# Replacements in a minibinder against MBT domain-containing protein 1-like

The target was MBT domain-containing protein 1-like from Clupeocephala.

Target sequence: YSNLPFRWFEYLKESKSLAAPVNLFNKEVPNHRFCPGMKLEAVDLMEPRLVCVATVTRIVHRLLRIHFDGWEDEYDQWVDCESPDLYPVGWCQLTGYQLQPPAVTAGSRELQSASKQRKKSQQYKGQKK

Starting binder sequence: SELTEEDKEFMKLFAELMAEFFSILKISDEKKKRKKLYKFLKRNKAAMEVLKEYFEERARRSGGSGEAEEFEAKAEMLLFMLEMYEYLARQQ

This is the structural model for those sequences.
Amino acid sequence: YSNLPFRWFEYLKESKSLAAPVNLFNKEVPNHRFCPGMKLEAVDLMEPRLVCVATVTRIVHRLLRIHFDGWEDEYDQWVDCESPDLYPVGWCQLTGYQLQPPAVTAGSRELQSASKQRKKSQQYKGQKK
Amino acid sequence: SELTEEDKEFMKLFAELMAEFFSILKISDEKKKRKKLYKFLKRNKAAMEVLKEYFEERARRSGGSGEAEEFEAKAEMLLFMLEMYEYLARQQ
């Protein structure tokens, strides 16, 4: 045991090792290119087996506000821009995973006319529990 | 000290989260309150984490002034909420 103060330079030289470059420890905000209005496929954190059609609605630095299309804003969630719960449009189709389409409330919304809109609403599982 | 636009964005998001958090705490039905609290904390966990780290760093840059104390208090509140989330998550 040496009584000398520990010195990184000597240790790296003796061990024939490299210090990890400082820039690998980047604490800067990621330069992501997400913008409000962009569509993606996102995991619902409350029902994480579901991947849903979603929209980025707000951006605060690295944070993205994720809105699930057709659902109320109370179901929105904040995720990190590098979250593993975000997928590009078409990911579910490529992988064979089921994509949850935009929610359509109760199939008989006041704006929905006739049976066409009602049948379309019945196709969606927007009433998922 | 002068607030940057970045500070204003983070402080606005923090204020929005606090407003919703305290509105949930005012719910009189304990079962309903607990359920809404868990959902709120889970949906906003990433935001709370990022805000906490931001306010901790901002406090360090403020050099130990009264401004630093205000940022530290915000970070401590977010830590409390994150700990509450972990507690509630174990109850699921």

All structures and effects were computed from models of the interface, and none was measured experimentally.

1. The first mutant combined F10W and Y38H. In the binder, F10 on helix 1 lay against target V60 and H61, and Y38 on helix 2 against target M46. Predicted affinity fell, so the starting design remained the parent sequence. W10 additionally reached target L63, but H38 had no stable partner. Either the larger ring fitted less comfortably or the lost methionine contact outweighed the gain.

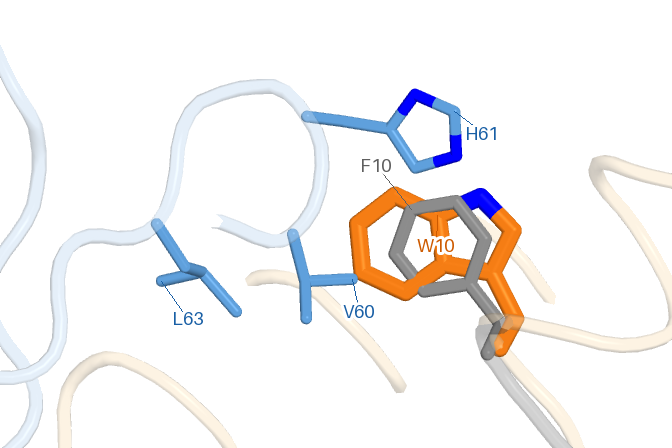
F10W beside target V60, H61 and L63, with the old side chain gray, the new one orange and target residues blue. Dashes in these pictures mark polar contacts in a single prediction; some don't hold up in repeat predictions, and the text doesn't count them.

2. E9A shortened a helix 1 residue that grazed target V60 and H61, while V50Y enlarged a helix 2 residue resting on target R62 and L63. This mutant was a poorer predicted binder. Y50 added a hydrogen bond to target H61, but binder L13 lost target V60 and binder A47 lost target L63. The tyrosine may have gained its bond by loosening nearby hydrophobic packing.

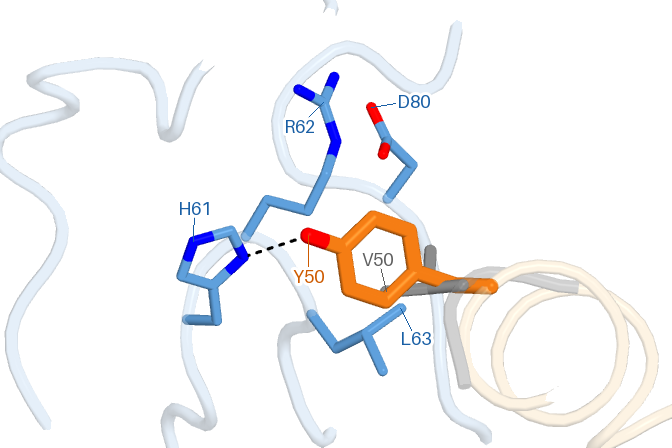
V50Y with target H61, R62, L63 and D80.

3. E9Q was combined with R43E and N44H on helix 2. Binder R43 contacted target M46, Y75 and Q77 and hydrogen-bonded to the backbones of Y75 and W78, whereas binder N44 only brushed target R65 and W78. The mutant scored far below the parent sequence. No reliable bound arrangement emerged, although a glutamate might be repelled by the target's acidic E74 and D76, and a histidine might crowd its W78.

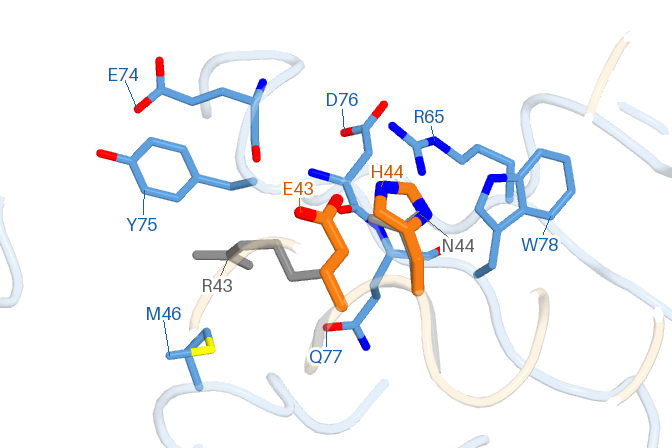
R43E and N44H overlaid on the parent pose, near target M46, R65 and E74 to W78.

4. L13R, R43K and N44Y revisited the same helix 2 pair and also replaced a helix 1 leucine seated against target V60 and W78. Predicted affinity fell steeply, and the binder could not be placed with confidence. Burying an arginine between hydrophobic side chains is usually costly, which made L13R a plausible cause, though neither accompanying replacement could be excluded.

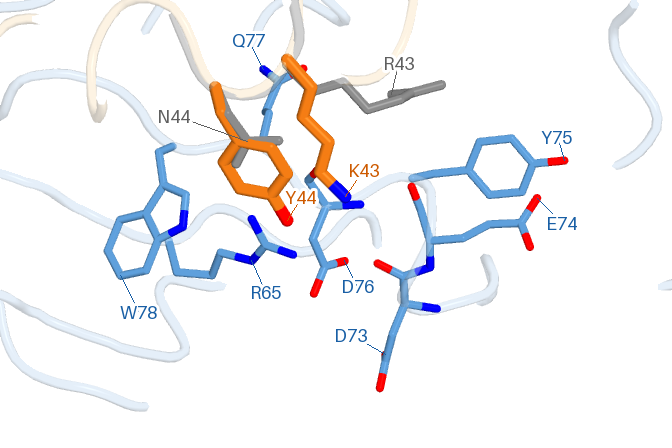
R43K and N44Y overlaid on the parent pose, near target R65 and D73 to W78.

5. L13Y put an aromatic ring where the leucine met target V60 and W78, and K39R replaced a helix 2 lysine lying on target M46. The result was a much poorer predicted binder with no dependable pose. Since K39R preserved both charge and a long flexible chain, the bulk of the tyrosine seemed the likelier difficulty.

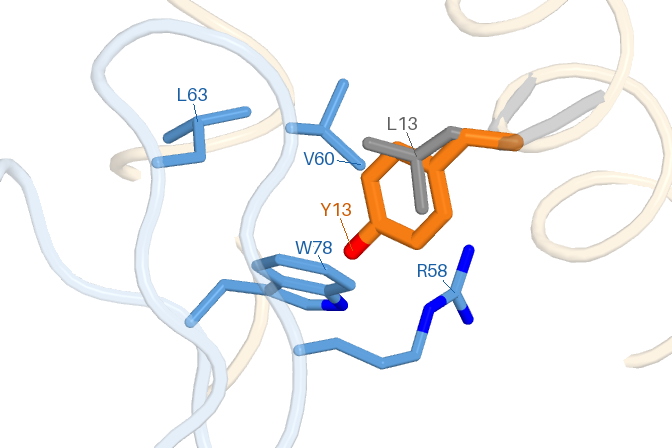
L13Y overlaid on the parent pose, among target R58, V60, L63 and W78.

6. F10Y, L13F and V50I enlarged residues that together covered target V60, H61, R62, L63 and W78. This mutant scored far below the parent sequence, and its position on the target was uncertain. The side chains remained largely hydrophobic, suggesting that shape mattered on this surface as well as polarity.

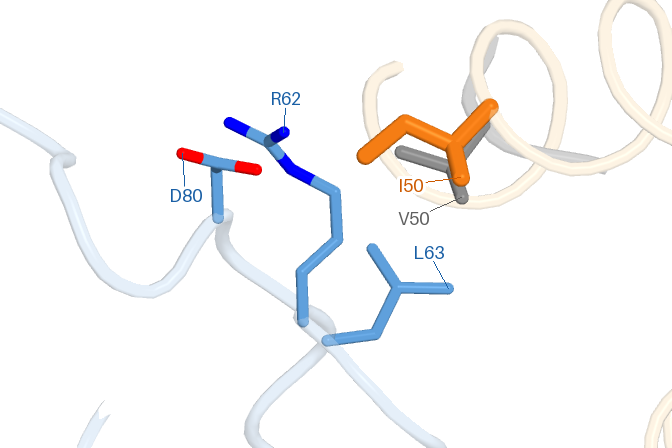
V50I with target R62, L63 and D80.

7. E6L replaced a helix 1 glutamate touching target H61. With it came L13F, facing target V60 and W78, and R43W, at the arginine running along target Y75 and Q77. Predicted affinity dropped sharply, leaving no trustworthy contacts to inspect. Added hydrophobic area was evidently insufficient, perhaps because rigid rings could not fit where leucine and arginine had.

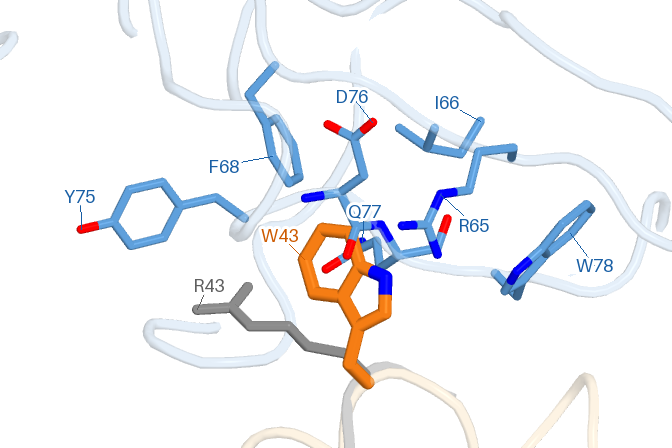
R43W overlaid on the parent pose, near target R65, I66, F68 and Y75 to W78.

8. F10L and N44S reduced two side chains, the phenylalanine against target V60 and H61 and the asparagine at the edge of target R65 and W78. The mutant was a better predicted binder and became the parent sequence. L10 kept the same partners, and S44 only skimmed target W78. Elsewhere, binder R43 gained a hydrogen bond to the backbone of target E74, while binder K12 came near the like-charged target R58. Smaller side chains may have let the helices settle more favorably, but neither replacement was tested alone.

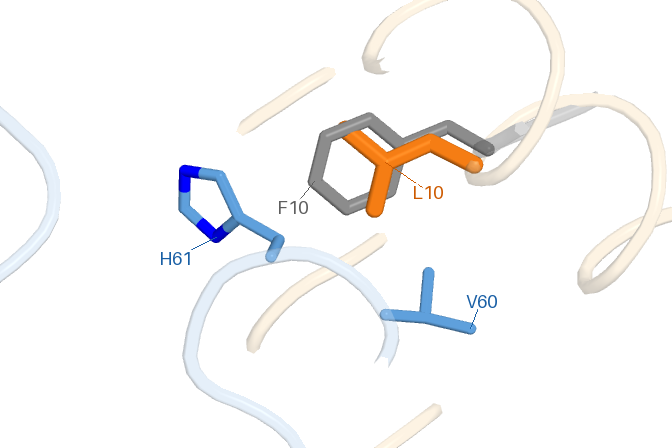
F10L with target V60 and H61.

9. The next replacements were E9G, E16N and K39P. Binder E9 lightly touched target I59 and V60, E16 on helix 1 formed a salt bridge with target R58, and K39 contacted target M46. The mutant scored far below the new parent sequence and had no well-defined pose. Asparagine cannot preserve a salt bridge, and glycine and proline both tend to destabilize helices, so the fold and the interface may both have suffered.

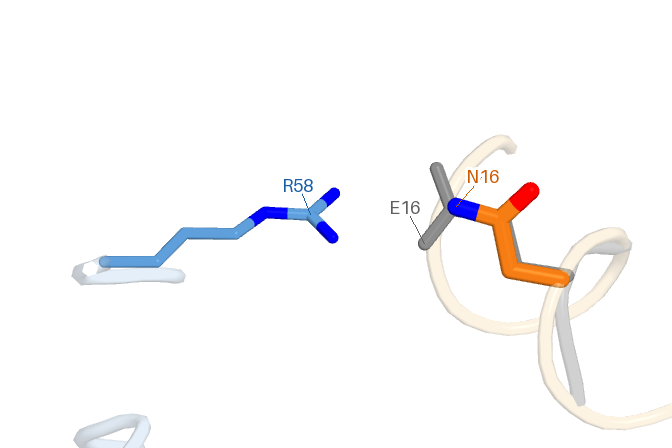
E16N overlaid on the parent pose, opposite target R58.

10. D29S, in a loop position without stable target contact, was paired with V50Y at the valine on target R62 and L63. Predicted affinity fell. Y50 again hydrogen-bonded to target H61, and this time binder L10 lost its contact with that histidine. The recurrence suggested that a ring at position 50 disturbed the seating of helix 1.

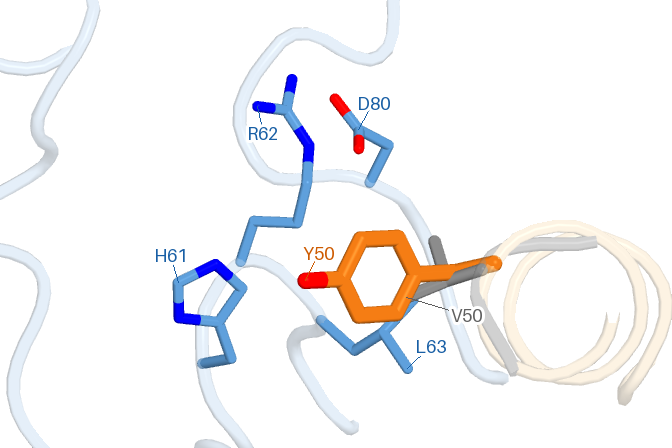
V50Y beside target H61, R62, L63 and D80.

11. E16T replaced the salt-bridge partner of target R58, and A47V enlarged a helix 2 alanine tucked against target L63 and W78. This was a much poorer predicted binder, for which no convincing complex was obtained. Loss of the charge pair could account for that, as could a branched side chain in a space suited to a methyl group.

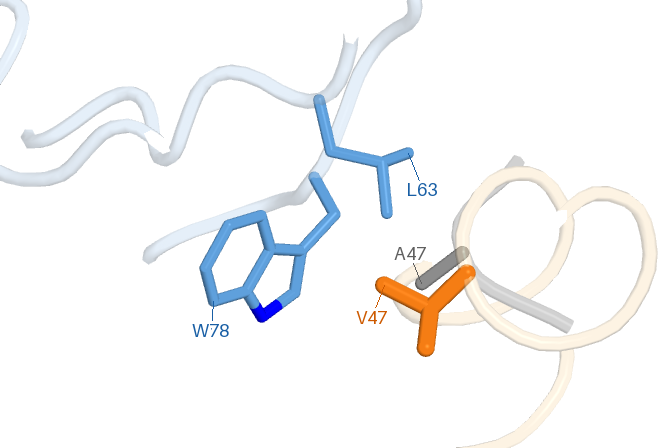
A47V with target L63 and W78.

12. E6V, S28A and V50H altered, respectively, a residue on target H61, a loop residue with no lasting contact, and the valine on target R62 and L63. The mutant scored below the parent sequence. V6 and H50 retained those partners, and H50 added a hydrogen bond to target H61. The contacts did not explain the decline, although it echoed the results with tyrosine at position 50.

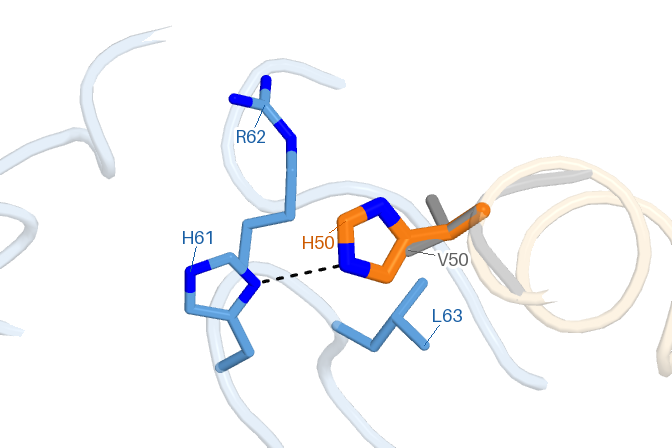
V50H near target H61, R62 and L63, with the parent binder overlaid on the mutant's pose.

13. L10Y and V50I, at residues covering target V60 to L63, were joined by A46L at a helix 2 alanine touching target V79. Predicted affinity fell by a large margin. Y10 and I50 kept their partners, and L46 extended to target L63 and D80. Binder K36 and R43 gained salt bridges with target E74 and D44, respectively, although R43 lost its bond to the target E74 backbone. The added contacts did not account for the outcome, and the larger side chains may instead have strained the fit.

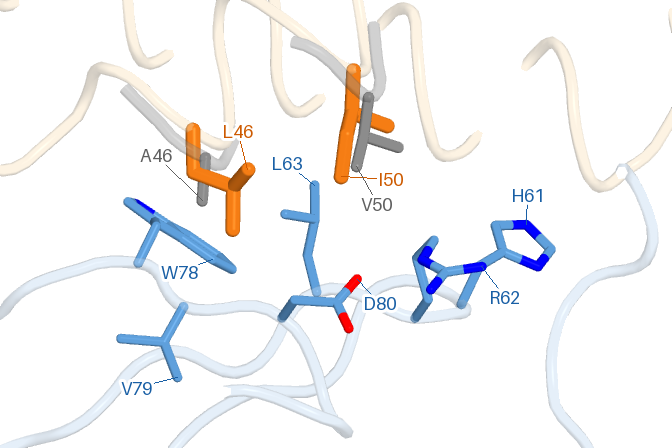
A46L and V50I with target H61 to L63 and W78 to D80.

14. E2P, E6T and K42L were introduced together. Binder E2 lay in a loop without a steady partner, E6 touched target H61, and K42 on helix 2 contacted target M46 while hydrogen-bonding to the backbone of target L45. Predicted affinity rose, and this mutant became the parent sequence. T6 still touched target H61, while L42 gave up the hydrogen bond and lay against both target L45 and M46. Binder Y38 and R43 ceased to contact that methionine. Leucine plausibly suited this hydrophobic loop better than lysine, although the other replacements may have contributed.

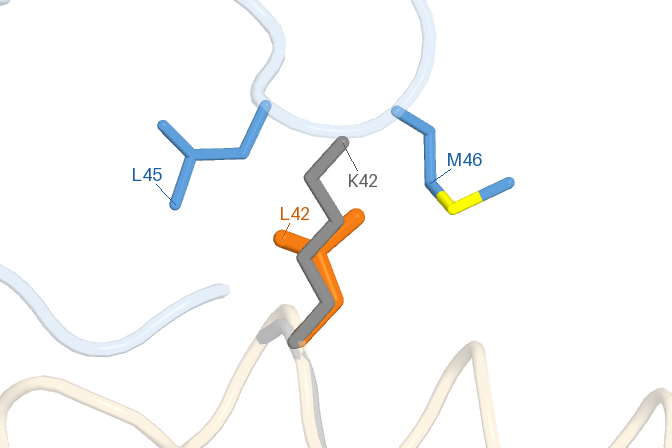
K42L with target L45 and M46.

15. E9Q neutralized a glutamate at the fringe of target I59, V60 and H61, and L13A truncated the leucine on target V60 and W78. The mutant scored far below the parent sequence and could not be positioned reliably. Alanine probably left a hydrophobic space unfilled, which, with the earlier mutants, suggested a narrow size requirement at position 13.

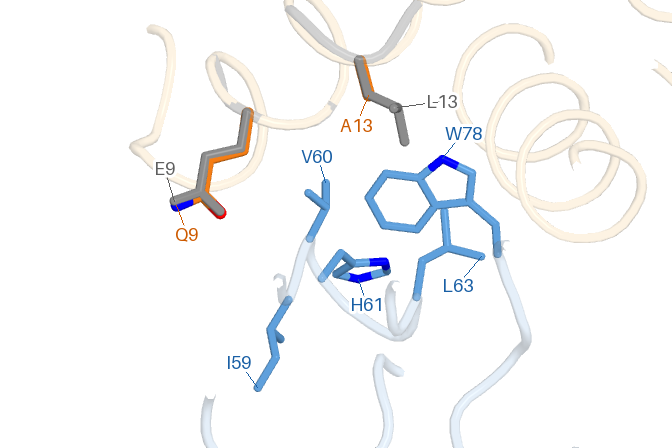
L13A and E9Q overlaid on the parent pose, near target I59, V60, H61, L63 and W78.

16. L10E and L13I replaced the leucines that shared target V60 and touched target H61 and W78, respectively. The outcome was a much poorer predicted binder with an unresolved binding mode. Glutamate would bring a charge against the target's valine, while isoleucine, though equal in size to leucine, branches nearer the backbone. Either could have disrupted the packing.

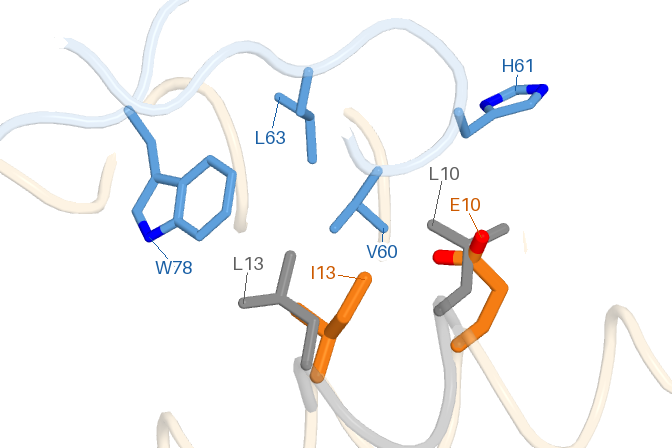
L13I and L10E overlaid on the parent pose, near target V60, H61, L63 and W78.

17. E9V and S44W changed two residues in only glancing contact, the first with target I59 to H61 and the second with target W78. Predicted affinity fell greatly, and no credible pose remained. Histidine, tyrosine and tryptophan at position 44 had now all accompanied large declines, suggesting little room there, though none had been tested in isolation.

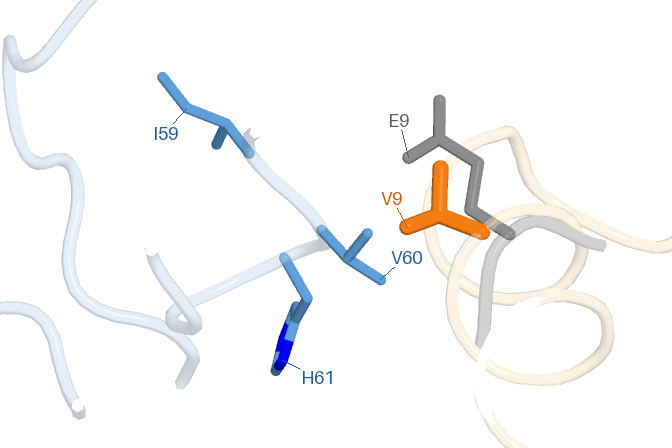
E9V overlaid on the parent pose, near target I59, V60 and H61.

18. E9D shortened the same peripheral glutamate, and R43V replaced the arginine that lay along target Y75 and Q77 and hydrogen-bonded to the backbones of target E74 and W78. The mutant scored about level with the parent sequence, which was retained. V43 lost target E74 and Y75 but touched M46 and Q77, and its main chain kept the bond to target W78. The arginine side chain thus appeared dispensable, perhaps because the new packing compensated and the backbone bond survived.

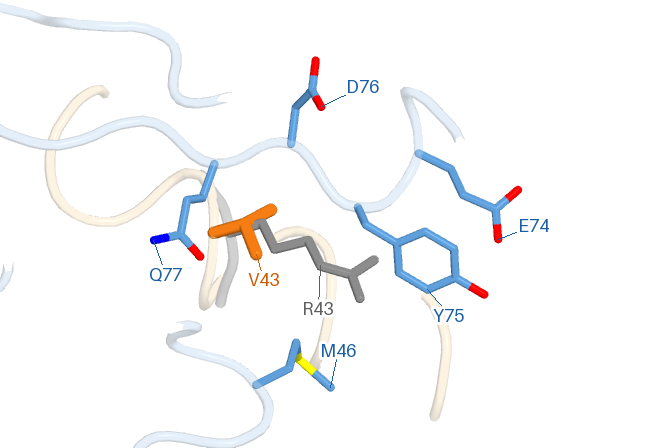
R43V with target M46 and E74 to Q77.

The best predicted binder overall was mutant 14, which scored above the starting design and carried E2P, E6T, F10L, K42L and N44S. Its interface was modelled with confidence.

Final binder sequence: SPLTETDKELMKLFAELMAEFFSILKISDEKKKRKKLYKFLLRSKAAMEVLKEYFEERARRSGGSGEAEEFEAKAEMLLFMLEMYEYLARQQ

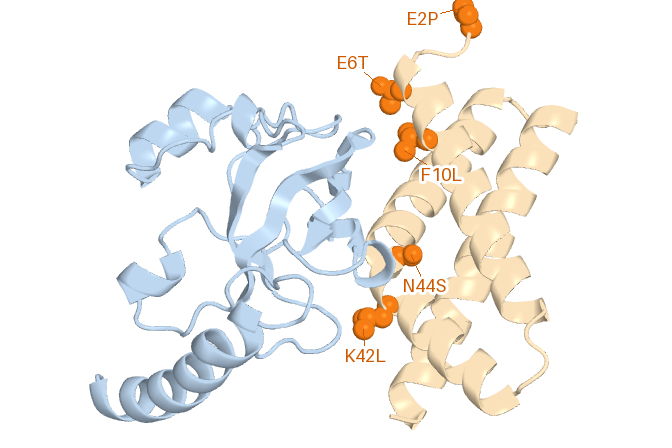
The whole final complex, with the target pale blue, the binder pale orange and side chains differing from the start as orange spheres.

The predictions favored compact aliphatic side chains against the target's strands. On binder helix 1, this meant leucine at position 10, against target V60 and H61, and at position 13, against target V60 and W78. Every mutant that replaced L13 scored far lower, though always with other changes present. Flanking these, threonine was accepted at position 6 beside target H61, and glutamate was favored at position 16, opposite target R58.

On helix 2, the preferred design placed leucine at position 42 against target L45 and M46, with binder K39 also on that methionine. It kept small residues at positions 44, 46 and 47, near target L63, W78 and V79, and valine at position 50 on target R62 and L63. Position 43 accepted arginine or valine, both preserving the backbone hydrogen bond to target W78.

With the caution that replacements were always combined, the predictions argued against rings at binder positions 10, 13, 44 and 50, charges at 10 and 13, added bulk at 46 and 47, and glycine or proline within the helices. They favored a close hydrophobic fit over extra polar contacts obtained with larger side chains.